The target is a bacterial MOSC domain-containing protein.

Target sequence: MGATVKHRSRVRRDPTQPNLRQVHLIHAELHDELRSRGFDVAAGDMGENVTTRGVDLLALPAGARLHVGGDAVVELTGLRNPCKQLDGLQQGLMGAVIDRDESGRLIRKAGVMAVVVASGELRAGDAIRVELPARPQRALEPV

Starting minibinder sequence: MVRFVLNPARDTLLIVVEYEDRRGRKRFKVTLVPLIPTPENPDGRLADEDGLTEREAEAYIADAERP

Folding the sequences together gives this model.
């Protein structure tokens, strides 16, 4: 039985990789900013599963773990790429969650993606404990 | 309320989100996500149901907790 030709053209990522985009989190400070600019957005409107306050999610390193409530733990994997569907919600919204820094690099503000490390329940008002990864730490990149 | 239910034996994660609709009624959204993505569904959604009642959401949770 000879080797078969494998058609790899439809697989864009290594199929043995875990799903790194299980949970989408946005910090409510983004909603505050967007509302100050005239957008009408609230928790959940951009499709996020979790809305936080008081943690600068975008500044956390990859691999940071968020312990929320009694048992739930998520681990940050990367930045959420904004998509064109945001403009379907409100015109200009996709552009509003992208900035550029002084060197012209994209700043993606549409939240972060995470994997679930431990099952559990989160409720409004639950404290978030951040557990940083071992050094060397890496900034979040698009995932 | 948000709940995560991992089922490693089935390679799934169930995400349950409770919200209030415009009339103040408690509603639930459930999303079933594979732990290993597939070429056919690289965005990782096996099921996505919105507007559920509490009883309906509890049924999803009970199913996701079975080994």
């Amino acid at each position: 039985m000879g080797a078969t030709v494998k058609h790899r053209s439809r697989v864009r990522r290594d199929p043995t990789q875990p799903n790194l985009r299980q949970v989408h989190l946005i910090h409510a400070e983004l909603h505050d900013e967007l509302r100050s600019r005239g957008f009408d957005v609230a928790a959940g409107d951009m499709g996020e599963n979790v809305t936080t306050r008081g943690v600068d999610l975008l500044a956390l390193p990859a691999g940071a773990r968020l312990h929320v409530g009694g048992d739930a733990v998520v681990e940050l994997t990367g930045l959420r790429n904004p998509c064109k569907q945001l403009d379907g919600l409100q015109q200009g919204l996709m552009g509003a969650v992208i900035d550029r820094d002084e060197s012209g690099r994209l700043i993606r503000k549409a939240g972060v993606m995470a994997v679930v490390v431990a099952s559990g329940e989160l409720r409004a008002g639950d404290a978030i404990r951040v557990e940083l990864p071992a050094r060397p730490q890496r900034a979040l990149e698009p995932v | 309320m948000v709940r995560f239910v991992l089922n490693p034996a089935r390679d799934t994660l169930l995400i349950v989100v409770e919200y209030e609709d415009r009339r103040g009624r408690k509603r639930f959204k459930v999303t079933l996500v594979p732990l290993i993505p597939t070429p056919e569904n690289p965005d990782g959604r096996l099921a996505d149901e919105d507007g559920l009642t509490e009883r309906e959401a509890e049924a999803y949770i009970a199913d996701a907790e079975r080994p």

The structures were all computed, and every statement about binding is a prediction drawn from those models rather than a measurement.

The first variant, F4N, was predicted to bind far worse than the starting design. F4, in the binder's first strand, had rested against target V23, V74, V116 and L122 while its backbone hydrogen-bonded to target G120. With asparagine there, the binder could not be placed reliably. A small amide is a poor partner for aliphatic side chains, so the change probably removed a hydrophobic anchor.

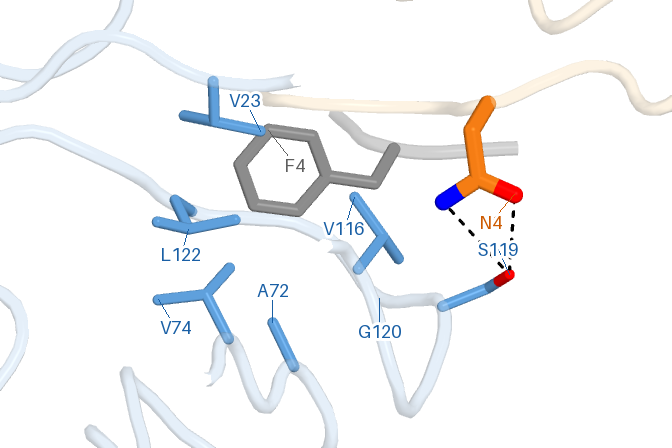
F4N beside target V23, V74, V116 and L122, with the old side chain in gray, the new one in orange and target residues in blue. Here and below, any dashes link polar atoms that lie close in one sampled model; the text goes by what most predictions agree on, which may be fewer bonds.

I15N, in the second strand, was predicted to bind worse than the parent, still the starting design. The isoleucine had lain against target N49, whereas the asparagine hydrogen-bonded to the backbone of target Q22. That bond apparently did not repay the lost packing and the cost of stripping water from an amide.

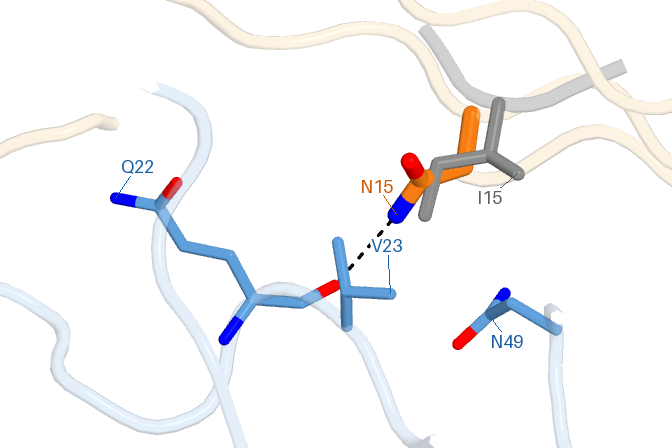
I15N with target Q22, V23 and N49.

For R3D/L6Y/E18L/D43E, the prediction was much weaker binding. Binder R3 had formed a salt bridge with target E121, and D43 another with target R21, but their replacements only grazed those partners. Y6 kept neither the leucine's contacts with target V116 and A118 nor its backbone hydrogen bond to S119, while position 18 was peripheral either way. Binder F4 also lost its hold on target V23, V74 and G120, suggesting that the first strand had shifted. An acid beside E121 and a bulky ring at position 6 were both plausible causes.

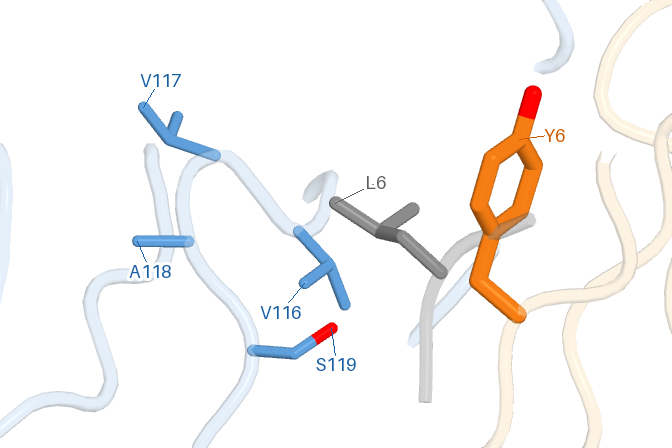
L6Y with target V116, V117, A118 and S119.

M1A/V2A/F4V/I15A was likewise predicted to be severely damaging, and no dependable complex emerged. In the parent, M1 had leaned on target E121 and R123, and V2 had both touched target L122 and paired with its backbone. Shrinking these along with F4 and I15 probably removed too much nonpolar surface at once, though no single change could be blamed.

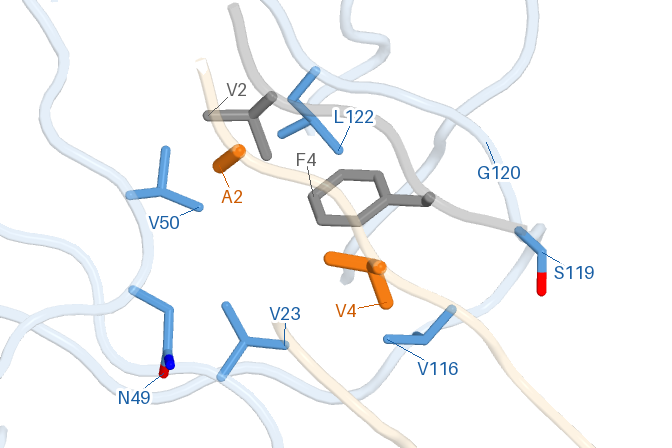
F4V and V2A with target V23, V50, V116 and L122.

F4Y/V33S/L35P/I36L gave a far poorer binding prediction, again without a trustworthy placement. Binder V33 and I36 had only skimmed the target, but L35 had made a backbone hydrogen bond with target N19. Proline lacks an amide hydrogen and restricts the chain, so it may have disrupted that pairing. Tyrosine at position 4 may also have pushed a hydroxyl into the hydrophobic patch.

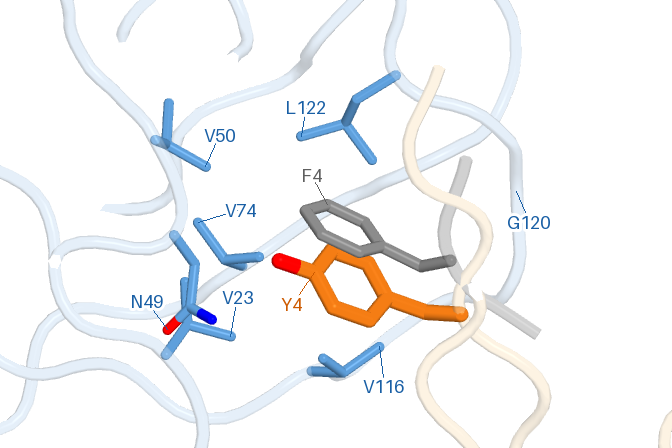
F4Y with target V23, V74, V116 and L122.

F4L was predicted to bind better and became the parent. Leucine kept the contacts with target V116 and L122 and the backbone bond to G120, but no longer reached V23 or V74. Since it touched less, the contacts alone did not explain the gain. Perhaps a smaller, more flexible hydrophobe let the strand settle more comfortably against the target.

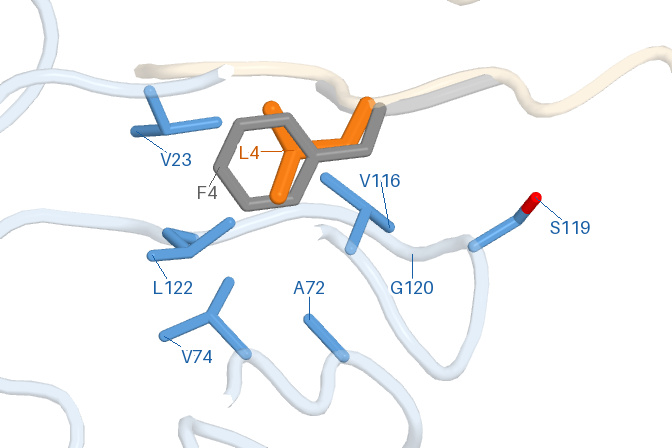
F4L with target V23, V74, V116, G120 and L122.

Against this new parent, L4I/I15F/V33Y/P34S was predicted to bind much worse. I4 reproduced the leucine's contacts, and F15 added target V23 to N49. In the third strand, however, Y33 found no lasting partner and S34 lost the proline's backbone bond to target N19. Binder L35 and P37 also let go of N19, and V2 of target V50. Release of the N19 loop may have outweighed the gains, which included a salt bridge from binder R3 to target E121.

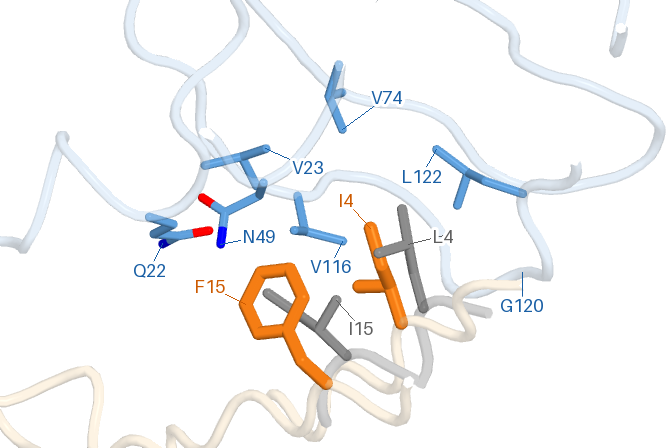
L4I and I15F with target V23, N49, V116 and L122.

R3H/V5I/L35M/I36Q was predicted to be damaging. H3 rested on target E121, and M35 kept the backbone bond to target N19 while adding contact with Q22. Positions 5 and 36 remained at the fringe of the interface. Nothing in these contacts accounted for the decline.

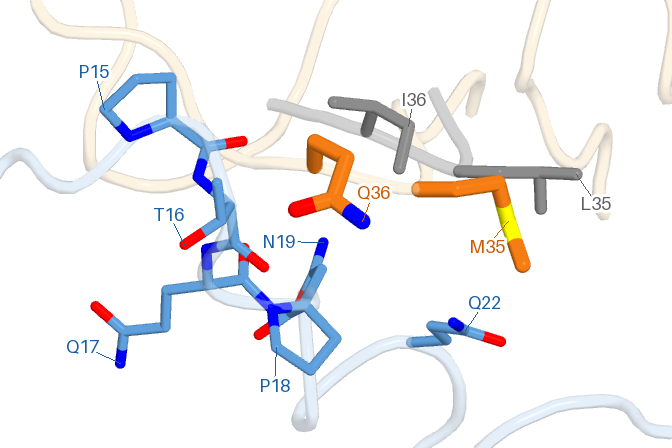
I36Q and L35M with target T16, Q17, P18, N19 and Q22.

T31E/P37K was predicted to be advantageous, and both changes were carried forward. T31, in the third strand, had made no consistent contact, whereas the longer glutamate reached target N49 and hydrogen-bonded to it. P37, in the fourth strand, had sat against target P18 and N19. Lysine instead lay along target Q17 and paired with its backbone, plausibly because replacing proline supplied an amide hydrogen. Binder R45 also gained hydrogen bonds to the backbone of target R21 and Q22. Neither change was tried alone, so the credit belonged to the pair.

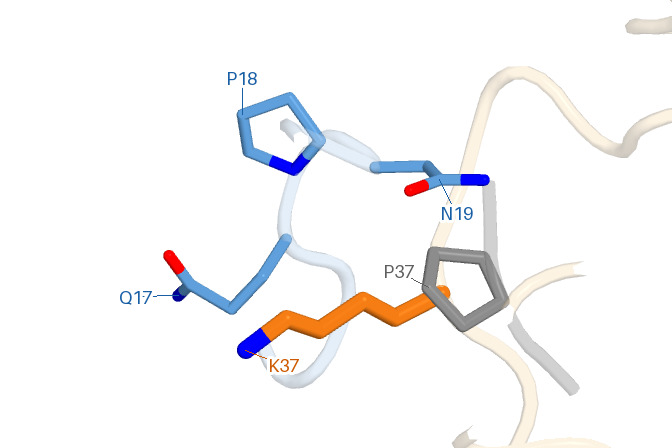
P37K with target Q17, P18 and N19.

L13V left predicted binding about the same, and the parent was retained. Both side chains touched target V116 from the second strand, and with valine, binder I15 gained contact with target V23 and binder V17 with target N49. Either aliphatic residue seemed adequate here.

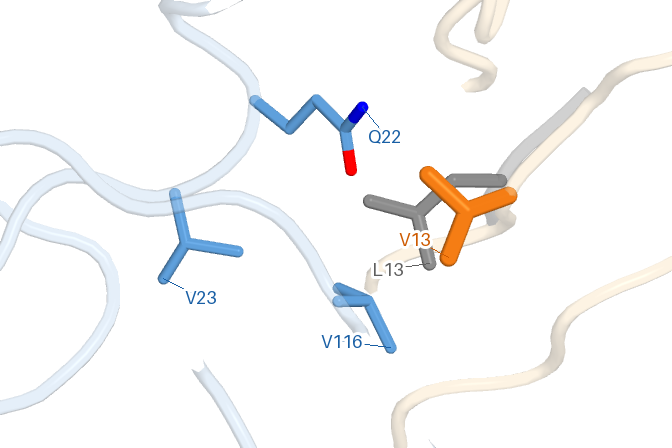
L13V with target Q22, V23 and V116.

R45Q was also predicted to be tolerated, but was not kept. The glutamine, in a binder loop, lost the arginine's hydrogen bonds to the backbone of target R21 and Q22. Those bonds evidently added little, as is common when a flexible side chain can interact with water instead.

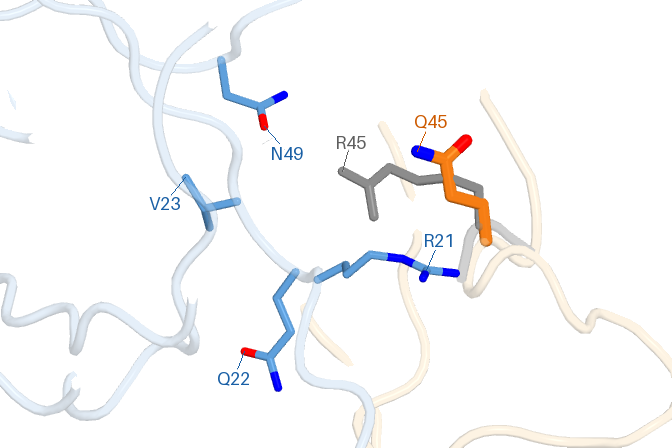
R45Q with target R21, Q22, V23 and N49.

With I36M, the binding prediction was essentially unchanged, and so was the parent. Isoleucine had touched target T16, and methionine extended that contact to Q17 and P18, while binder M1 lost target R123. Covering more of this loop brought no net benefit.

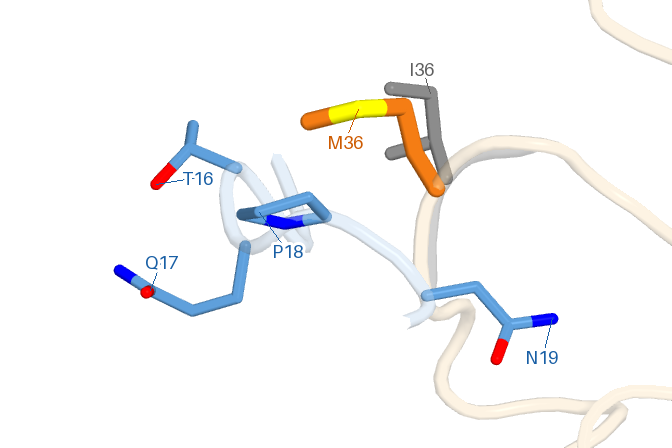
I36M with target T16, Q17, P18 and N19.

I36T, too, was predicted to bind about as well as the parent and was not adopted. Threonine merely brushed target T16 through N19, and binder K37 stopped resting on target Q17. Together with the methionine result, this suggested that the side chain at position 36 contributed little.

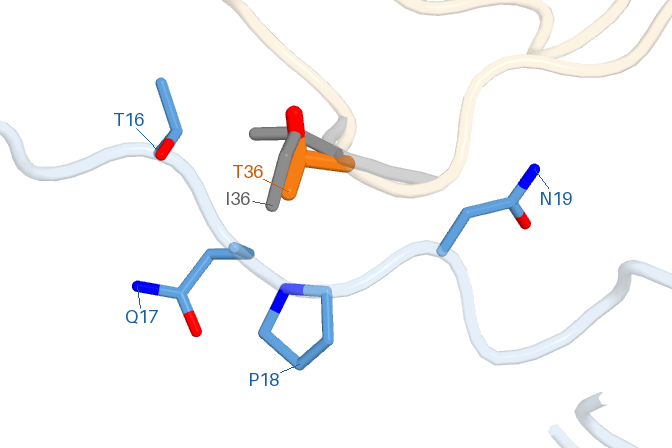
I36T with target T16, Q17, P18 and N19.

Weaker binding was predicted for M1Q/L6Q/E31Y/I36Q. Q1 hydrogen-bonded to target E121 but lost R123. Q6 gave up target A118, kept V116 and S119, and added a hydrogen bond to the V116 backbone, while Q36 still touched target T16. Y31 lost the glutamate's bond to target N49, and the R45 bonds disappeared too. Since those had looked dispensable, the losses at positions 1 and 31 were likelier causes, though neither was isolated.

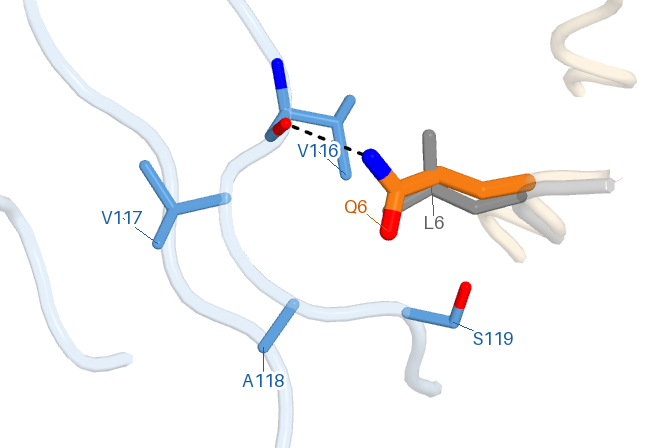
L6Q with target V116, V117, A118 and S119.

M1I/R3M/K37Y/R45Q was predicted to bind far worse. I1 touched target R123 but no longer E121, and M3 lay against E121 without the arginine's salt bridge. Y37 kept the backbone pairing with target Q17 and added contacts with P18 and N19, yet binder E31 lost target N49 and V33 lost target Q22. R45Q had been tolerated alone, which pointed to the other changes or their combination, perhaps through a looser grip on E121 and N49.

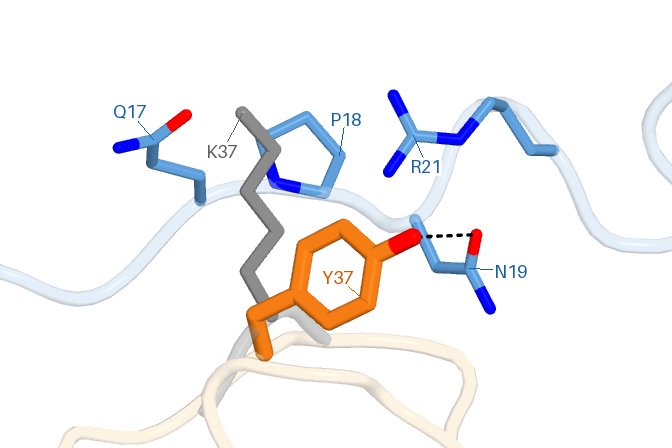
K37Y with target Q17, P18, N19 and R21, the old binder laid onto the new pose.

V5Y/R45T lowered predicted binding. Position 5 was only in glancing contact with target S119 before and after, and T45 lost the bonds to target R21 and Q22. Glutamine had shed the same bonds harmlessly, so the contacts left this result unexplained. An effect of either change on the binder's own conformation was possible.

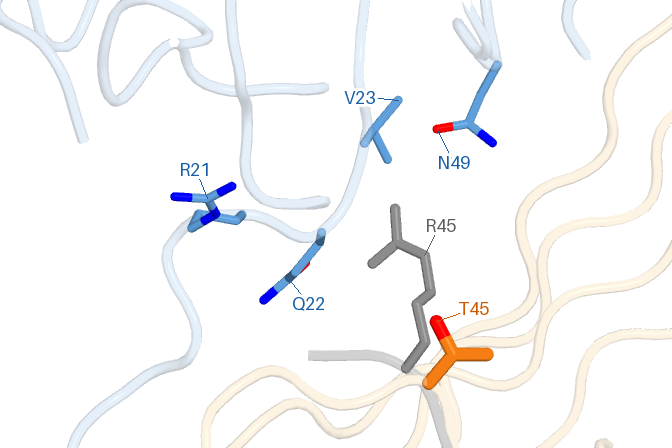
R45T with target R21, Q22, V23 and N49.

L6K/L13V/V33N/P34L was predicted to bind better and replaced the parent. K6 lost target A118 but kept the V116 contact and the backbone bond to S119, and added a hydrogen bond to the V116 backbone. Lysine suits such a site in principle, with a nonpolar stem for packing and an amine for a carbonyl. V13 touched target Q22 as well as V116, N33 withdrew from Q22, and L34 preserved the backbone bond to target N19. Binder V17 gained target N49 and I36 gained target P18, while the R45 bonds vanished. L13V alone had been neutral, and Q6 had made the same contacts as K6 in a poorer variant, so the gain could not be assigned to one change.

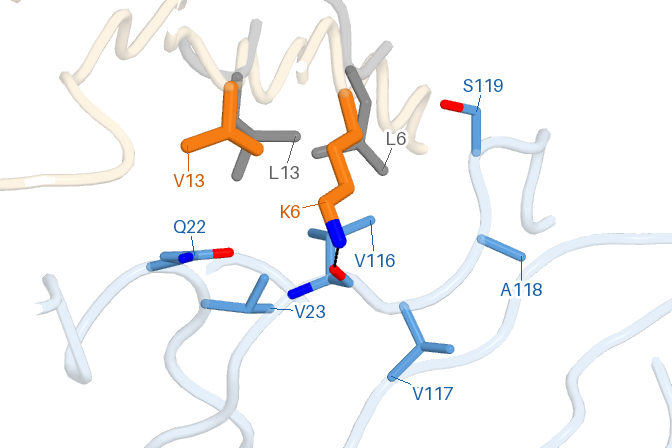
L6K and L13V with target Q22, V116, A118 and S119.

On that background, I15M was predicted to be damaging. Methionine reached target V23 as well as N49, but neighboring binder V17 lost its own contact with N49. Taken with I15N, this suggested that the position benefited from isoleucine's compact, branched, nonpolar shape, which also favors a strand.

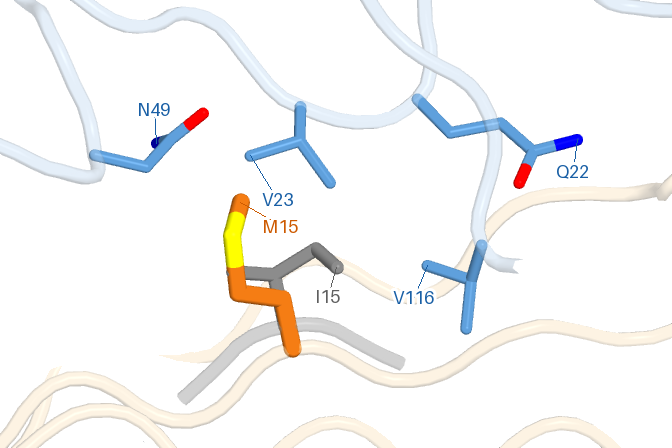
I15M with target Q22, V23, N49 and V116.

V13L/K29R/I36F/K37G was predicted to bind worse than the parent. L13 matched the valine's contacts, and position 29 stayed clear of the target. F36 kept target T16 but lost P18, and G37 kept the backbone bond to target Q17 but lost contact with N19. Binder D43 gained a hydrogen bond to target N19 and a salt bridge with R21, apparently too little to compensate. Glycine may have loosened the short fourth strand.

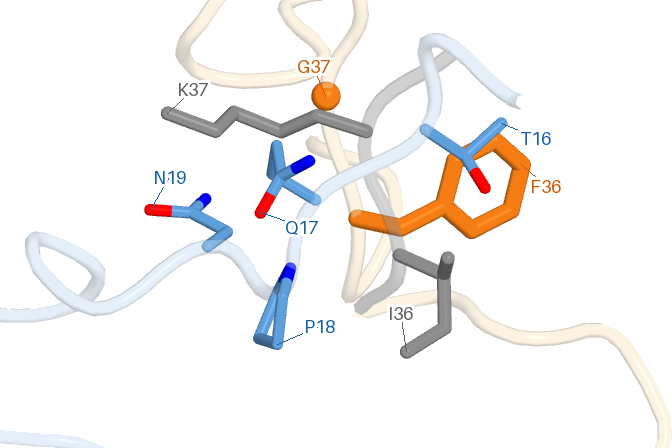
I36F and K37G with target T16, Q17, P18 and N19.

The best design overall therefore carried F4L/L6K/L13V/T31E/V33N/P34L/P37K. It was predicted to bind far better than the starting design, and its interface was modeled with confidence.

Final sequence: MVRLVKNPARDTVLIVVEYEDRRGRKRFKVELNLLIKTPENPDGRLADEDGLTEREAEAYIADAERP

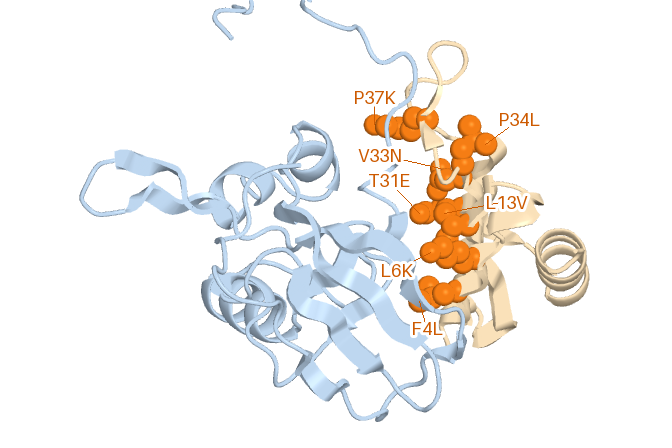
The final complex, with the target in pale blue, the binder in pale orange and side chains that differ from the start as orange spheres.

For this target, the predictions favored a binder held by backbone hydrogen bonds in two regions: positions 2, 4 and 6 along target L122, G120 and S119, and positions 34, 35 and 37 along target N19 and Q17. Position 4 needed a hydrophobe against target V116 and L122, with leucine preferred to phenylalanine. Position 15 did best with isoleucine against target N49, and position 13 accepted valine or leucine beside target V116. Less certainly, because they were changed only in groups, the models favored M1 and R3 near target E121, valine at 2, glutamate at 31 reaching target N49, and lysine at 6 and 37. Positions 36 and 45 allowed some latitude.

The clearest things to avoid were asparagine at 4 or 15 and methionine at 15. An acid at 3, tyrosine at 6, proline at 35, glycine at 37 and wholesale trimming of the hydrophobic side chains were also suspect. Extra contacts alone did not reliably improve predicted binding, and the favored designs combined well-fitted aliphatic side chains with intact backbone pairing in both regions.